# A minibinder against a Knr4/Smi1-like protein

The target is a Knr4/Smi1-like domain-containing protein from Mycobacteriaceae.

Target sequence: MSERDREILAKHVEGTANTIRQYVDILEGESSPAGREAIYALAHDEGVDPDDFDYTESLQEWPLEIVDERGREFAVVLSTGGPHVEVVADGLSSPRLEGYWGGERVTRYGDYLSTFLDYFIER

Starting binder sequence: SLKRKIRYLAQLIEGLRMVIEQAIRVAAAGASAENAGILAWNLRQIRLTTGHIEKRTVIVREAIAEWLRNGGKPSRRQ

Here is the predicted structure of the unmutated complex.
């Protein structure tokens, strides 16, 4: 894997992490300053008026696949091809954001990932 | 919205383009066990991404039909 490919992977994972944090900011308080800023940013990225932006629909439609292997793994796949990126939890480790690109792997941790997964998990 | 559904399809197409570009570079770099492994991964991703593109295309087609029924106005979410 070339250094360019590793750089592409890291940038893609970082961008995905930022988007996840934006949704989490909204979920934790859509009327808060952080939540409002996230709504404006996501609406801008989508090219729509913030007043017309349905963040719930946007978030619910984002995953390509939800993998639920009860007792083993829960994963939300967000992109594929190049790179493949998912948020995943299993019974042994903290929730994590993982990116894969041609044999390379990048992993990110953070409490915001738990909030993100909880949105998709029924508890 | 119809725009969001099209944007997600566009993201899949870009992902497909990127993994194909990597496969071309790896093929040009020469035969090795490492490069064969990367190419195998590339091919799996191409098949997976193509499958998602097909699924999302059906979703977009249905969204266009709903958009037309509503006179081009936003429809209720399912």

All structures and outcomes here are computed predictions, with no experimental confirmation.

## The second helix and the binder's arginines

The first variant changes H to W at binder position 52, where histidine rests against target L64. With this substitution applied, predicted binding is reduced. Tryptophan adds contact with target E65, but binder T49 loses its hydrogen bond to target T80, suggesting that the larger ring disturbs its surroundings.

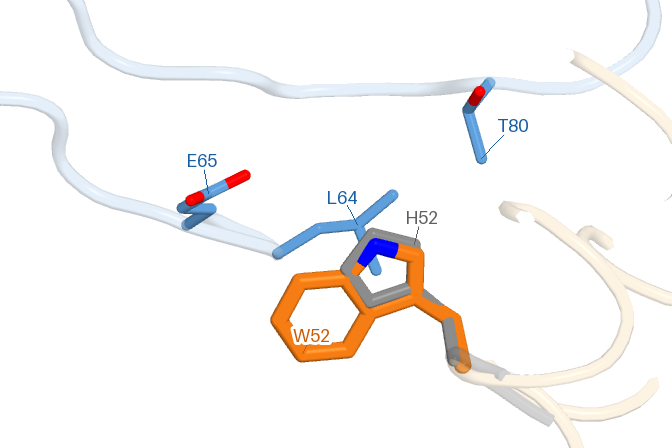
H to W at position 52, with the old side chain gray, the new one orange, and target L64, E65 and T80 blue. The close-ups each come from a single predicted structure, whose polar contacts are dashed; the description keeps to bonds found in a majority of the models.

Next come L to I at position 48 and R to M at position 77. The leucine only grazes target T80 and H84, and the arginine, in a loop, grazes target D54 and E57. The predicted consequence is preserved binding. Isoleucine settles against target T80 and methionine finds no lasting partner. Neither is kept.

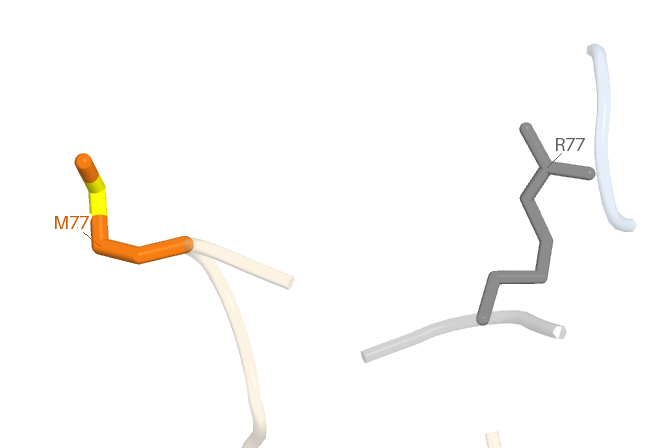
R to M at position 77, with the old binder overlaid on the new pose and no target residue near enough to draw.

R to N at position 7 is paired with R to K at position 56. Both arginines hydrogen-bond to the target backbone, the former at D45 and the latter at E61 and P63. When both substitutions enter the binder, modelled affinity holds, and the parent sequence stays unchanged. These bonds disappear, so they seem dispensable, at least while position 56 remains positive.

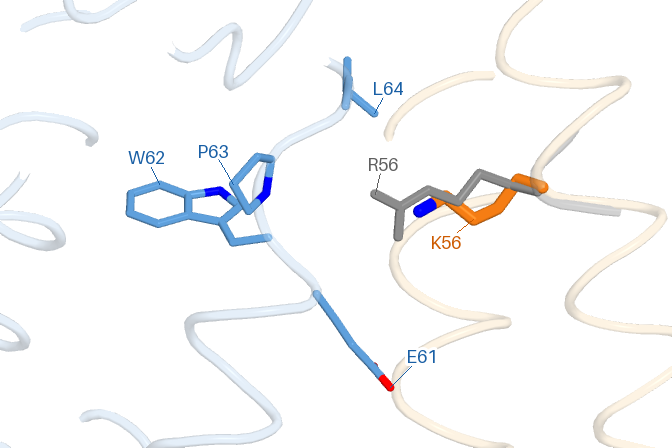
R to K at position 56, beside target E61, W62, P63 and L64.

R to L at position 4 accompanies R to M at position 56, the backbone-bonding site. Binder R4, on the first helix, forms salt bridges with target E46, E57 and E61. Relative to the parent sequence, the pair is predicted to be detrimental. Leucine still touches target E46 and S58 but cannot form salt bridges, and methionine makes no steady contact. Removing positive charge beside an acidic surface is the likely cost, though the two effects cannot be separated.

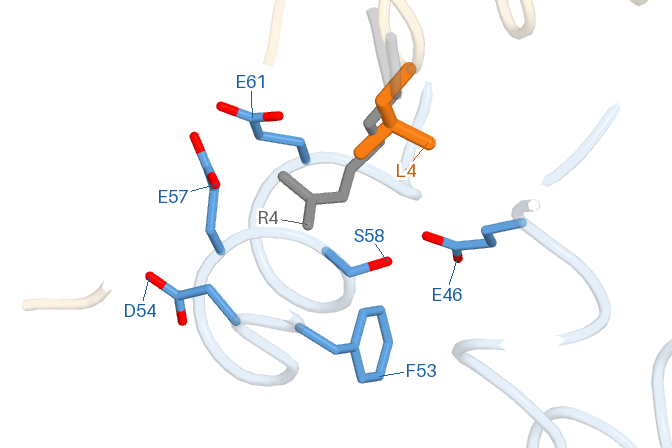
R to L at position 4, among target residues including E46, E57, S58 and E61.

## Around target L64 and the T80 to H84 segment

The next substitution is Q to E at position 45, where glutamine lies against target G81 and H84 and hydrogen-bonds to the G81 backbone. This variant performs better in prediction and becomes the parent sequence. Glutamate keeps the backbone bond and adds one to target H84, plausibly because a carboxylate is a good acceptor for the histidine's ring NH.

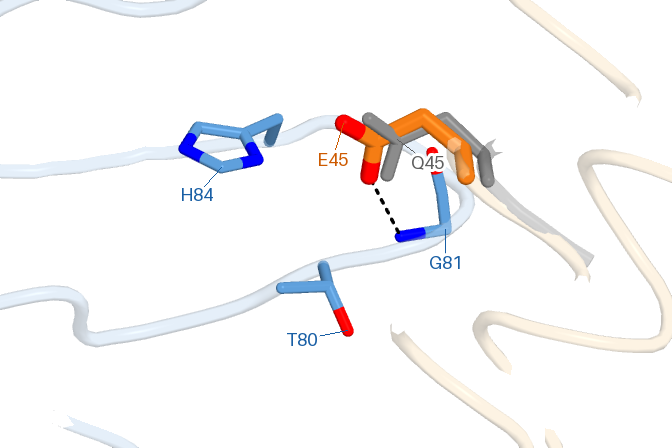
Q to E at position 45, with target T80, G81 and H84.

L to M at position 12 alters a first-helix residue that leans on target L64. As a result, computed affinity decreases. Methionine touches the same residue, so the contacts do not explain the loss.

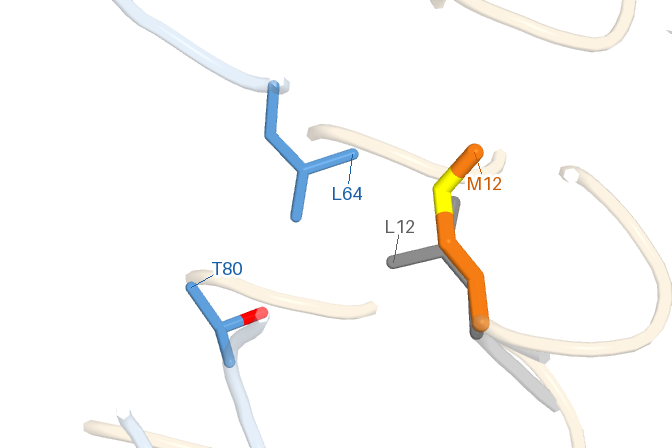
L to M at position 12, near target L64 and T80.

T to H at position 49 replaces a threonine hydrogen-bonded to target T80 and the G81 backbone. With histidine in place, predicted binding is sharply reduced. The ring bonds to T80 and presses against both target residues, but the G81 bond is gone. This loop probably suits a small hydroxyl-bearing partner.

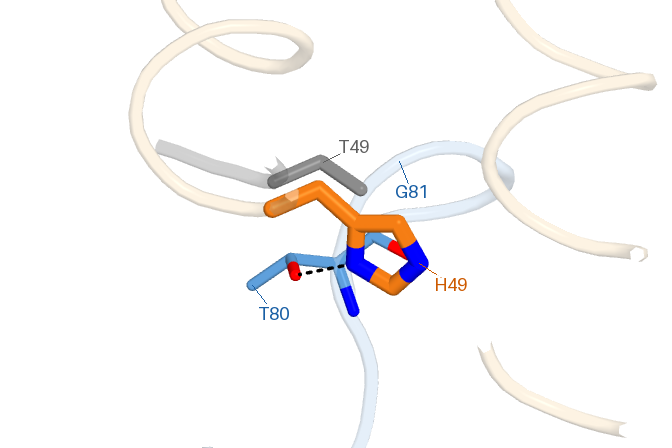
T to H at position 49, against target T80 and G81.

E to Q at position 45 is combined with L to M at position 48. The glutamate bonds to target G81 and H84, while the leucine skims the surface. The expected consequence is weakened binding. Glutamine bonds to target T80 in place of H84, and methionine rests on T80. Undoing the earlier gain could explain this without any harm from methionine.

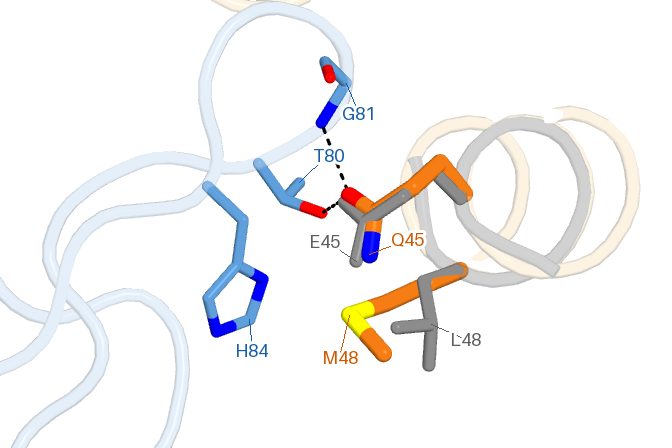
E to Q at position 45 and L to M at position 48, with target T80, G81 and H84.

Another variant changes only L to F at position 48, where leucine brushes target T80 and H84. When phenylalanine enters the binder, modelled affinity falls steeply. The ring contacts target V77, T80 and H84, while binder H52 loses its contact with T80. Since isoleucine appears tolerated here, aromatic bulk may be crowding a close fit.

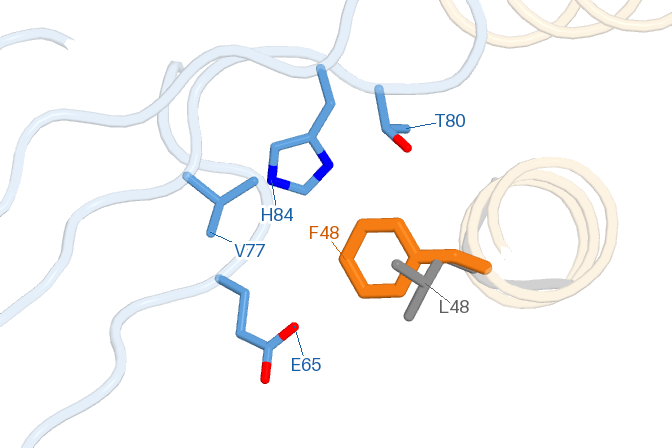
L to F at position 48, among target E65, V77, T80 and H84.

T to Q at position 49 revisits the threonine that bonds to target T80 and G81. Relative to the parent sequence, it is predicted to be strongly detrimental. Like histidine, glutamine bonds to target T80 but gives up the G81 backbone bond. Both results suggest that longer polar side chains cannot reproduce threonine's geometry.

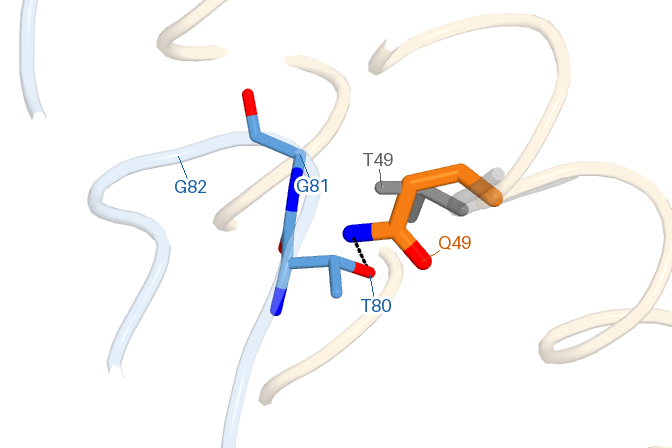
T to Q at position 49, beside target T80, G81 and G82.

I to L at position 13 comes with R to A at position 56. The isoleucine has no regular target partner, whereas the arginine bonds to the backbone of target E61 and P63. The variant performs worse than the parent sequence in prediction. Neither new residue engages the target. The earlier tolerance of lysine points toward lost charge at position 56, although no variant isolates it.

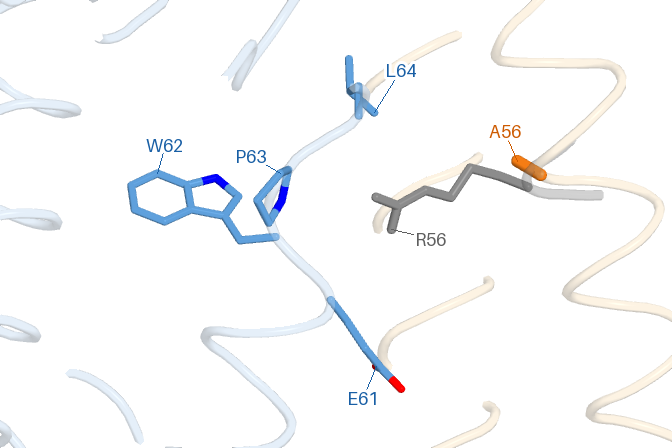
R to A at position 56, with target E61, W62, P63 and L64.

E to Y at position 45 exchanges the glutamate bonded to target G81 and H84 for an aromatic residue. As a result, computed affinity decreases greatly. Tyrosine lies against target H84 and Y100 but makes neither bond, and binder T49 loses its bond to target T80. Added packing apparently cannot replace this polar network.

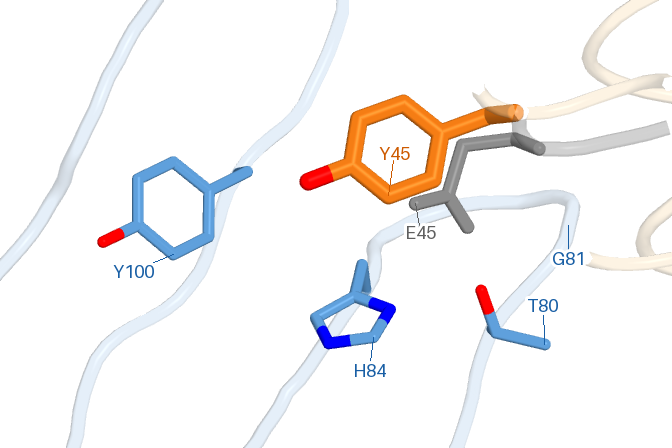
E to Y at position 45, among target T80, G81, H84 and Y100.

## Along both helices and at the amino terminus

K to T at position 3 replaces a lysine hydrogen-bonded to the backbone of target G47. With this substitution applied, predicted binding is maintained, and the parent sequence stands. Threonine only brushes target E46, so the lysine's bond probably contributes little.

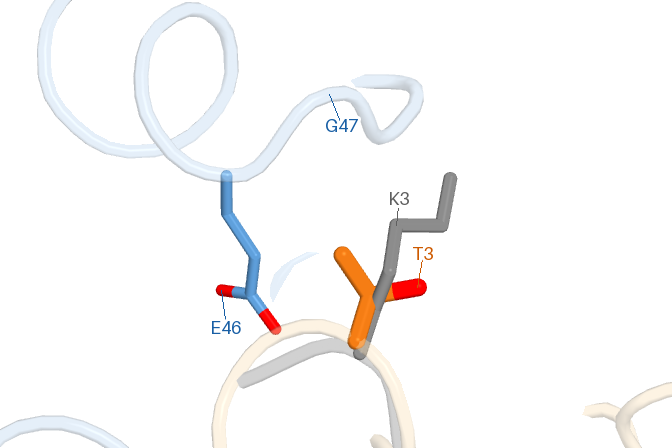
K to T at position 3, near target E46 and G47.

G to N at position 15 is joined by L to R at position 43. The glycine shares a backbone hydrogen bond with target G82, and the leucine has no stable target contact. The predicted consequence is strengthened binding, and both substitutions pass into the parent sequence. Asparagine bonds to target S79 and the T80 backbone while nestling against G81 and G82. Its amide suits the accessible backbone of a glycine-rich loop and R43 finds no target partner, but neither substitution is tested alone, so the gain belongs to the pair.

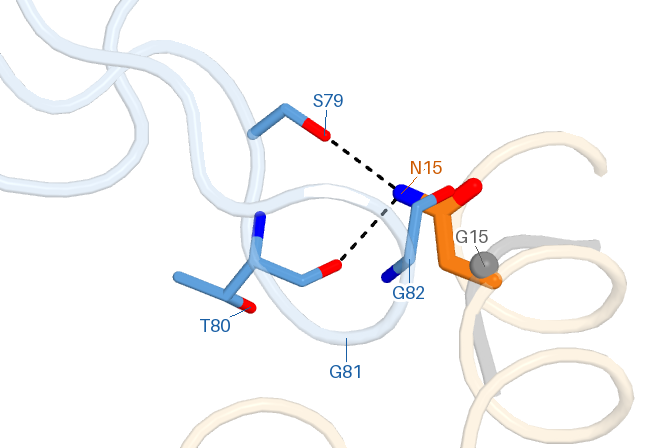
G to N at position 15, with target S79, T80, G81 and G82.

R to N at position 7 now appears with L to F at position 48. In this parent sequence, the old residues merely graze target D45 and T80, respectively. When both substitutions enter the binder, modelled affinity falls sharply. Their own contacts remain faint, but binder N15 and H52 lose packing against target G81 and T80, respectively. Phenylalanine is the likelier cause, given its earlier effect alone.

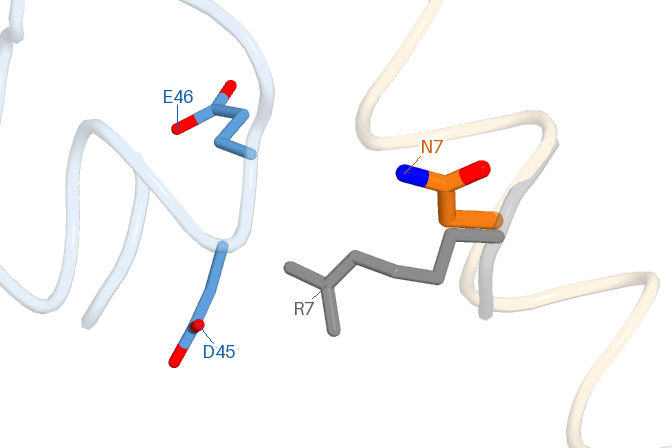
R to N at position 7, beside target D45 and E46.

H to T at position 52 shortens a side chain that now lies against target L64 and T80. Relative to the parent sequence, this is expected to be highly detrimental. Threonine hardly reaches L64, and binder R56 loses its bond to target E61. With tryptophan also disfavored, the site seems to suit a ring of intermediate size.

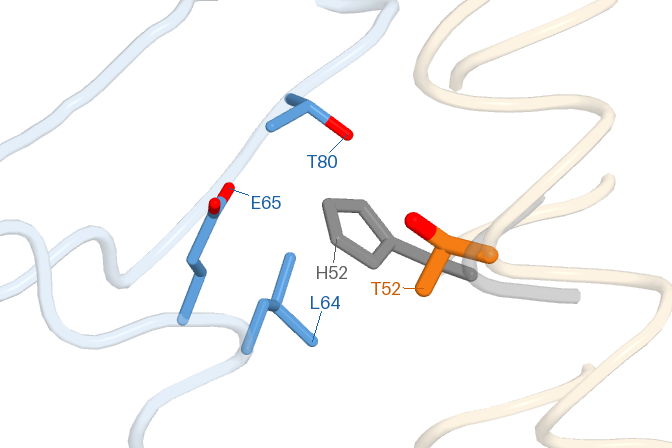
H to T at position 52, near target L64, E65 and T80.

K to D at position 3 is combined with E to L at position 34. The lysine now lightly touches target E46 and G47, and the glutamate brushes target M1. In prediction, this variant performs far worse than the parent sequence. No reliable bound arrangement emerges, so contacts offer no explanation. Repulsion between aspartate and target E46 would fit the tolerance of neutral threonine, but position 34 may also contribute.

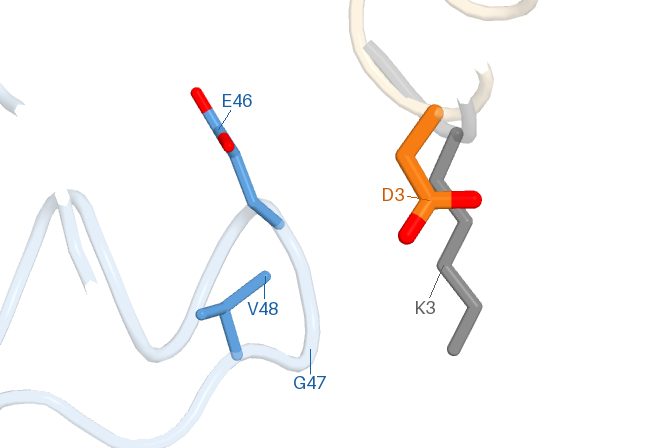
K to D at position 3, with target E46, G47 and V48.

## The whole interface

The best design carries Q to E at position 45, G to N at position 15 and L to R at position 43. Its interface is modelled with confidence, and its predicted binding is far better than that of the starting binder.

Final binder sequence: SLKRKIRYLAQLIENLRMVIEQAIRVAAAGASAENAGILAWNRREIRLTTGHIEKRTVIVREAIAEWLRNGGKPSRRQ

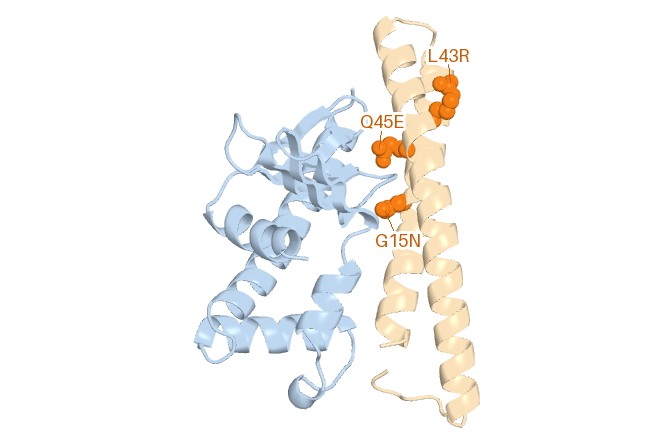
The final complex, with the target pale blue, the binder pale orange and the substituted side chains as orange spheres.

The predictions favor closely fitted polar groups around target S79 to H84: glutamate at binder position 45, threonine at 49 and, as part of a pair, asparagine at 15. Beside target L64 they prefer leucine at 12 and histidine at 52. The acidic patch of target E46, E57 and E61 appears to want positive partners at binder positions 4 and 56. Binder Y8 covers target W62, and binder M18, V19 and W41 surround target W101, though these positions go untested.

The predictions disfavor aromatic bulk at positions 45 and 48, longer side chains at 49, a much larger or smaller residue at 52, and possibly negative charge at 3. Extra contact appears to be a poor trade when it costs the hydrogen bonds to the backbone of target G81.